The target is an echinoidin-like protein from Haliotis, or possibly one domain of it.

Target sequence: MHTTHLSCSHCTGRMAATRLSLLYRMAWCAVLVATASAICPNGFVRHDDSCYKVFLIPTTWPEAIIFCEAFGAKLAEISTASEQHFLESYLATLKSSVNTIDVWIGGSDLIAEGNFMWSWSGDPIVYSNWVPGEPNSLGDEDCMALFTSRNFMWNNAPCETNQMFLCEIPGSAYQGSAIIG

Starting minibinder: NKESKLKALSILLMYYDHKMDKLLDKMAKNEGTEKYKKLKEEYDAALDKLMEAFKEYIKVFNQ

The predicted pose of the binder on its target:
């Protein structure tokens, strides 16, 4: 005699099933859990191992950090051309009526003036997509944003500017999602 | 979770510390002017934000 529970909801069921039927139910439950953990939270869009959402709430860069954290996220850190190209396509759905609103991302020169790094990971910037001539070293533009009018190329801006922001939930933050990514 | 909250708060602490350092430089260069009063207000506001983030950091750290 062998027993298996079929699903999490059916795992609480007290059906007098054969052990083979129970094994089938436990295998099914494991499959459903794996596929469910593959789904980004509501409103987030998946690319590779990460989930992304732009928030159309004008905020300062430090405020955006707290907003993203409230959703279990960080400001986006863009480490590959593939990631940049996905984000360009995702953000291009913004209407022309909002085309002058730039988008905060997770880079800054807070540790060393003029030397931009990813603030969450602490990683140096290896892949870059700067607007030509950026970053400039004016000293008061310490935070990184995507320039909507320049096809979301990167720029540095004053951190106290109210801008939209892009949150990322990395695969490590929802470890079940990495299985499907 | 605890680790992601502490990370976010650490970034905020670095941000306000950096902002205060820049304001101190500007205040020194504008001592005795009308601009100094506005810079001092900005410094005091940044200090309030720093202290708020620090208190939250300690609260989360001790959970």
């Amino acid at each position: 005699m062998h027993t298996t529970h079929l699903s999490c909801s059916h795992c609480t069921g007290r059906m007098a099933a054969t052990r083979l039927s129970l094994l089938y139910r436990m295998a099914w439950c494991a499959v459903l859990v794996a596929t469910a953990s593959a789904i980004c939270p509501n409103g987030f869009v998946r690319h590779d191992d990460s989930c992304y959402k732009v928030f159309l709430i004008p905020t300062t860069w430090p405020e955006a950090i707290i907003f993203c954290e409230a959703f279990g996220a960080k400001l986006a850190e863009i480490s590959t051309a593939s990631e940049q190209h996905f984000l360009e396509s995702y953000l291009a759905t913004l209407k022309s009526s909002v085309n002058t609103i730039d988008v905060w991302i997770g880079g800054s020169d807070l540790i060393a003036e003029g030397n931009f790094m990813w603030s969450w990971s602490g990683d140096p910037i290896v892949y870059s997509n700067w607007v030509p001539g950026e970053p400039n070293s004016l000293g008061d533009e310490d935070c990184m944003a995507l320039f909507t009018s320049r096809n979301f190329m990167w720029n540095n801006a004053p951190c106290e500017t109210n801008q939209m922001f892009l949150c990322e939930i990395p695969g490590s933050a929802y470890q079940g999602s990495a299985i499907i990514g | 979770n605890k680790e992601s909250k502490l990370k976010a708060l650490s970034i905020l602490l670095m941000y306000y510390d950096h902002k205060m350092d820049k304001l101190l430089d500007k205040m020194a260069k504008n001592e005795g002017t009308e601009k100094y009063k506005k810079l001092k207000e900005e410094y005091d506001a940044a200090l309030d934000k720093l202290m708020e983030a620090f208190k939250e950091y300690i609260k989360v750290f001790n959970q």

Every structure and binding change here is computed, reflecting a model's assessment of each variant's interface, and none is measured.

Does N1R compromise recognition of the target? N1, in a loop at the binder's tip, only grazes the target's E69. No, predicted recognition is essentially unaffected. The arginine brushes E69, A70 and G72, probably too lightly to matter, so the starting design remains the template, the best design so far.

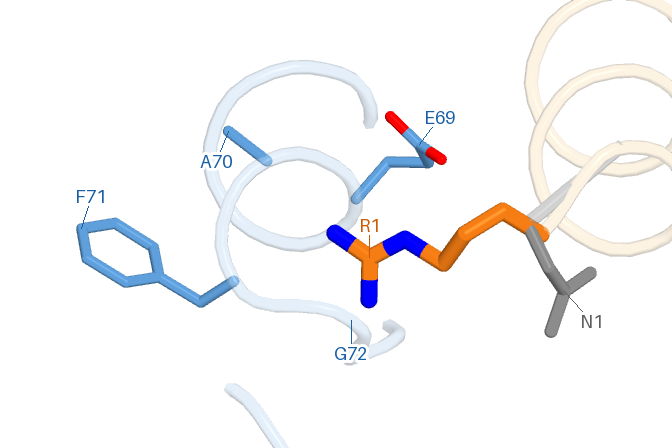
N1R near the target's E69, A70, F71 and G72, with the old side chain in gray, the new one in orange and target residues in blue. Only one of the repeated predictions is pictured each time, with dashes for its possible hydrogen bonds; the text goes by what most predictions agree on, which may be fewer bonds.

Hypothetically, would Y15M make this binder worse at binding the target or better? Y15, on the binder's first helix, lies against the target's W61, P62, L110 and C159 and hydrogen-bonds to E160. Far worse, in the prediction. The model cannot place this variant with confidence. Methionine is hydrophobic but has neither a flat ring nor a hydroxyl, and the site probably depends on one or both.

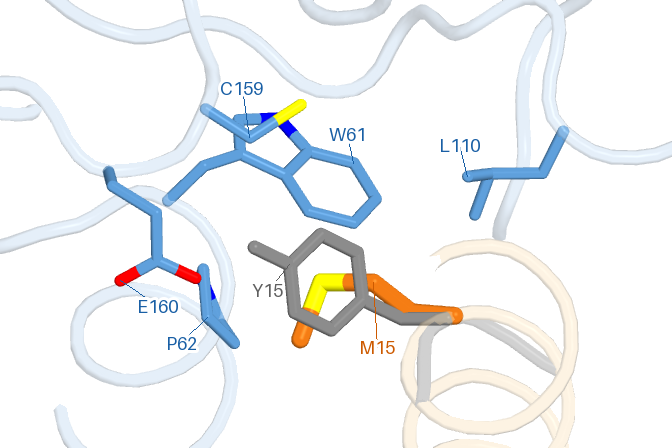
Y15M laid onto the earlier design's pose, with the target's W61, P62, L110, C159 and E160.

Say we engineer A8G into the binder, where A8 rests against the target's E69. Gain, loss, or no real change in binding? A large predicted loss, again with no reliable bound arrangement. Glycine removes the methyl group and makes a helix more flexible, either of which could unsettle the interface.

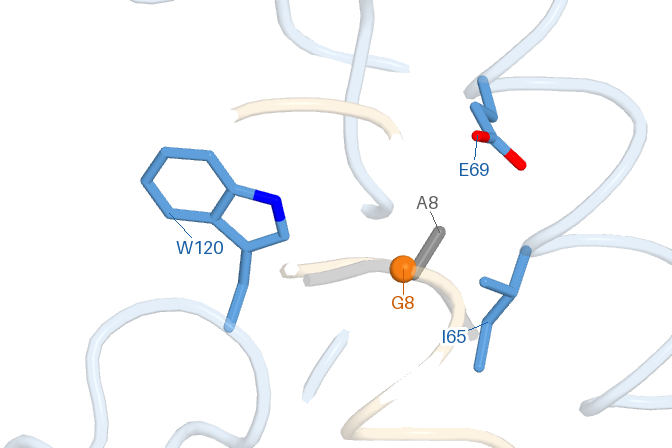
A8G with the target's I65, E69 and W120.

Does K22G compromise recognition? The binder's K22 forms salt bridges with the target's E113 and D142 and a hydrogen bond to the backbone of G139. Yes, the model expects recognition to suffer. How the variant would sit is uncertain, but glycine offers these acidic loops no positive charge and may also weaken the helix. The template is unchanged.

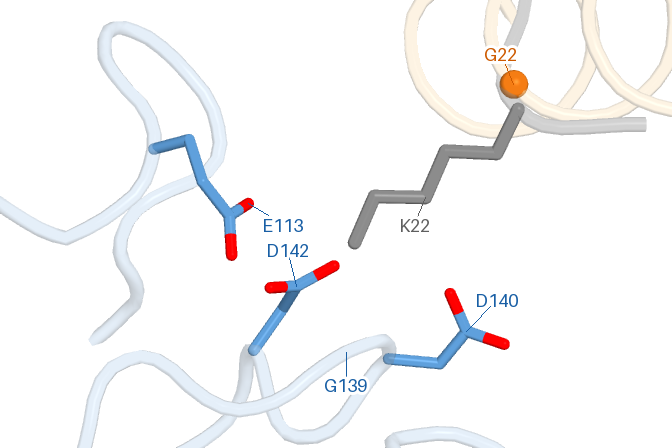
K22G with the target's E113, G139, D140 and D142.

Would H18R make the binder worse or better? H18, a turn back along the same helix, touches the target's L110 and hydrogen-bonds to D142. Better, by prediction. The arginine forms salt bridges with D109, E113 and D142, hydrogen-bonds to the backbone of D109 and L110, and lies along that loop. Its long reach and dependable positive charge likely suit this acidic cluster better than a short, mostly neutral histidine does. H18R joins the template.

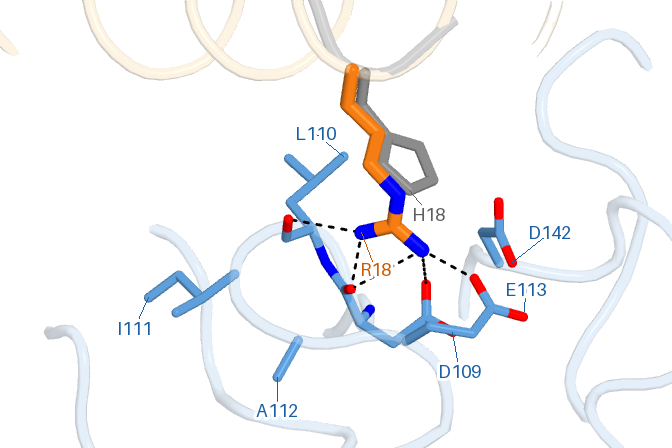
H18R with the target's D109, L110, I111, A112, E113 and D142.

Suppose we introduce L12I, where the binder's leucine meets P62, I65 and I66 on a target helix. Gain, loss, or no real change? A predicted gain, and the mutation is carried forward. Isoleucine touches the same residues, so the contacts alone don't explain it. Branching closer to the backbone may simply fit this hydrophobic surface more snugly.

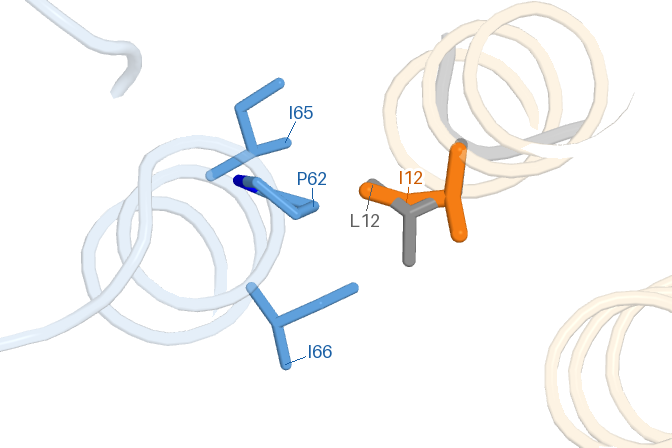
L12I with the target's P62, I65 and I66.

Does K5A, which shortens a binder lysine lying against the target's E69, compromise recognition? Yes, predicted recognition is compromised. The alanine variant makes a backbone hydrogen bond to E69, but this apparently cannot replace a long side chain and a positive charge near the glutamate. K5 stays.

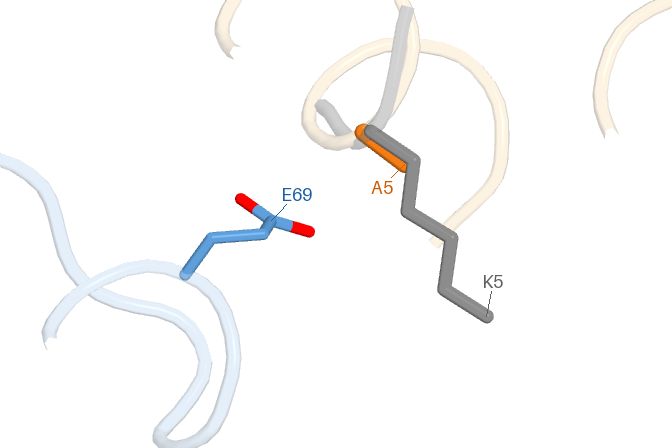
K5A beside the target's E69.

Would S4W leave the binder worse off or better? In the current template, S4 hydrogen-bonds to the target's E69 and touches W120. Better, the model predicts. The tryptophan gives up the hydrogen bond but spreads across G72, A73, W120, P170 and A173, and the binder's A8 now reaches W120 as well. The broad ring probably covers a largely nonpolar patch that serine leaves exposed. S4W enters the template.

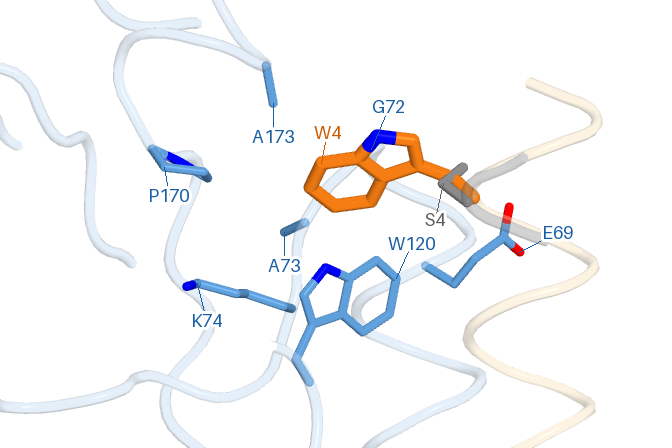
S4W with the target's E69, G72, A73, K74, W120, P170 and A173.

Say we try K5A again, now with tryptophan next door and K5 still lying against the target's E69. Gain, loss, or no real change? A loss in predicted binding. This time the alanine hardly reaches E69. The same result in both backgrounds suggests that the lysine makes its own contribution, and it is kept.

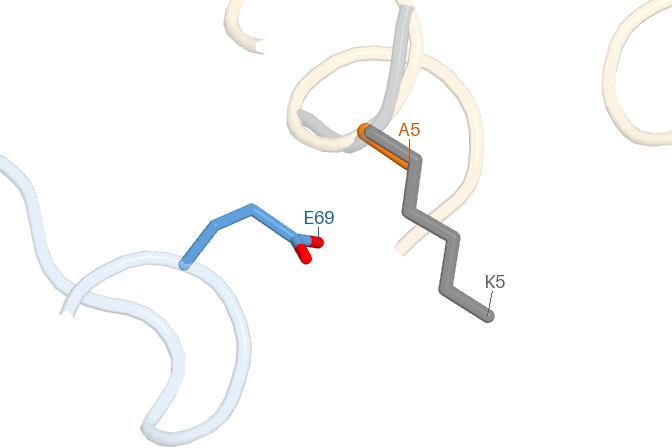
K5A in the W4 background, beside the target's E69.

Does W4L compromise recognition? The binder's W4 spans the target's G72, A73, W120, P170 and A173. Yes, recognition is predicted to weaken. Leucine keeps G72 and W120 but misses the others, and the binder's A8 loses touch with W120. Being hydrophobic seems insufficient here without the size to cover the patch, so W4 remains.

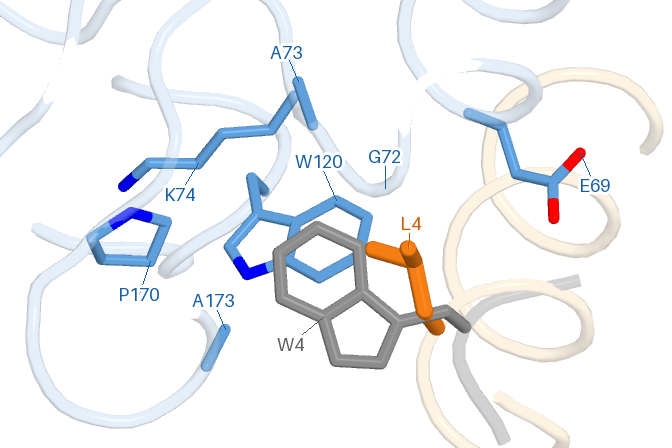
W4L with the target's E69, G72, A73, K74, W120, P170 and A173.

Hypothetically, would K19R make binding worse or better? The binder's K19 forms a salt bridge with the target's E160. Far better, in the model. The arginine rests against E160 with no salt bridge, and the binder's Y15 now presses against that glutamate in addition to hydrogen-bonding to it. Closer packing around E160 may help, though these modest changes don't fully explain so large an effect. K19R is added to the template.

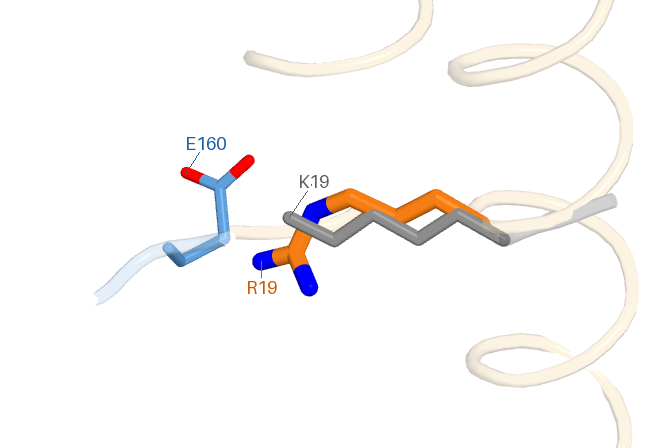
K19R beside the target's E160.

Suppose we make W4R, replacing the ring that covers the target's G72, A73, W120, P170 and A173. Gain, loss, or no real change? No real change is predicted. Arginine keeps G72 and W120, loses the rest along with the contact between A8 and W120, and instead lies against E69 and forms a salt bridge with it. That charge pairing, which leucine cannot offer, plausibly makes up for the lost coverage. The template keeps W4.

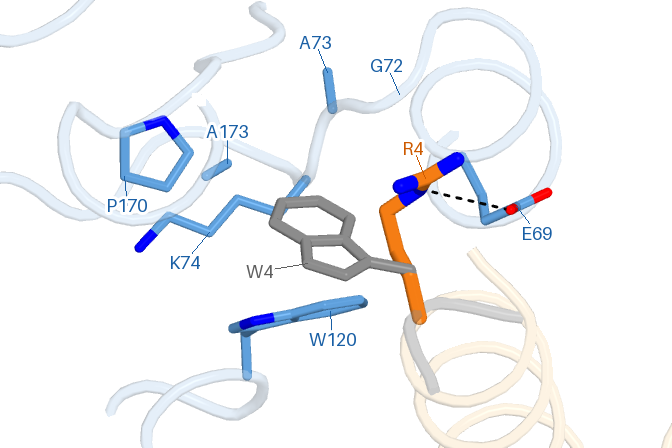
W4R with the target's E69, G72, A73, K74, W120, P170 and A173.

Does M14T compromise recognition, given that the binder's M14 touches the target's L110? No, computed recognition is about the same. The smaller, more polar threonine still reaches L110, which suggests that this contact does not need methionine's length. M14 stays in the template.

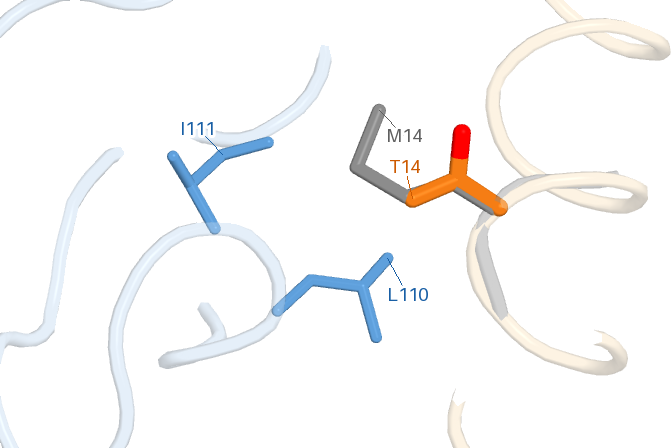
M14T with the target's L110 and I111.

Would A8L make the binder worse or better? Its A8 now sits against the target's E69 and W120. Far worse, according to the prediction. Leucine keeps both contacts and adds I65, but the binder's I12 loses P62. The bulkier side chain probably wedges the helix away from its best fit. Taken with the glycine result, this points to a position with room for a methyl group and little more, and the alanine is retained.

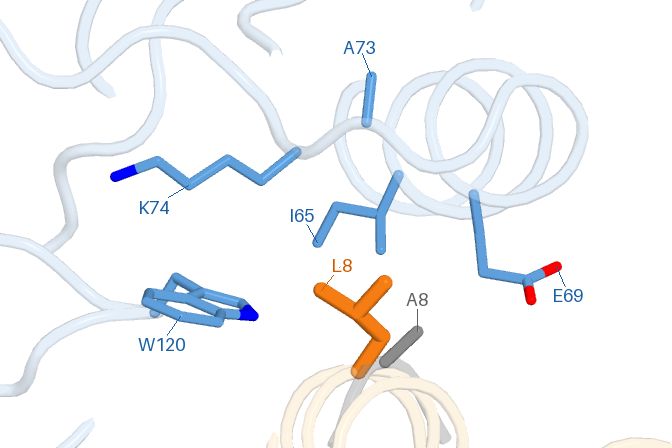
A8L with the target's I65, E69, A73, K74 and W120.

Say we engineer K22H, replacing the binder lysine that bridges to the target's E113 and D142. Gain, loss, or no real change? A predicted loss. Histidine hydrogen-bonds to E113 and E141, and E141 also picks up a contact with the binder's Y15 and a salt bridge with R19. However, position 22 no longer forms salt bridges, and R18 loses its own with D142. As with glycine, the likely problem is the missing positive charge among the acidic loops, so K22 is kept.

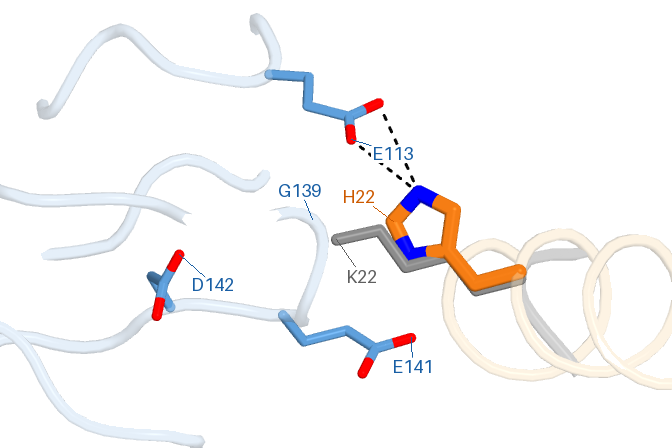
K22H with the target's E113, G139, E141 and D142.

The best design overall carries S4W/L12I/H18R/K19R. It is predicted to bind far better than the starting design, and its interface is modelled with confidence.

Final sequence: NKEWKLKALSIILMYYDRRMDKLLDKMAKNEGTEKYKKLKEEYDAALDKLMEAFKEYIKVFNQ

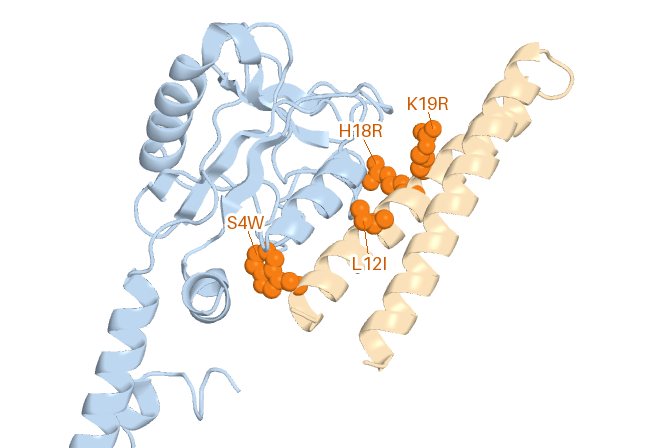
The final complex, with the target in pale blue, the binder in pale orange and the side chains that differ from the start as orange spheres.

For this target, the predictions favor a binder helix that covers nonpolar surface with its early turns and presents positive charges further along. Position 4 does well with tryptophan over the patch around the target's W120 and P170, or about equally with arginine paired to E69, while serine and leucine do less. Position 5 favors lysine beside E69, position 8 alanine, and position 12 isoleucine against P62, I65 and I66. Position 15 favors tyrosine, with its ring against W61, P62, L110 and C159 and a hydrogen bond to E160.

Facing the target's acidic loops, the model prefers arginine at 18 for D109, E113 and D142, arginine at 19 against E160, and lysine at 22 for E113 and D142. The binder's K7 and I11 also meet W120, and its K26 pairs with D140, but their importance is untested. Positions 1 and 14 each tolerate the one substitution tried. The predictions argue against shrinking or enlarging A8, trading Y15 for methionine, and removing the charged side chains at 5 and 22.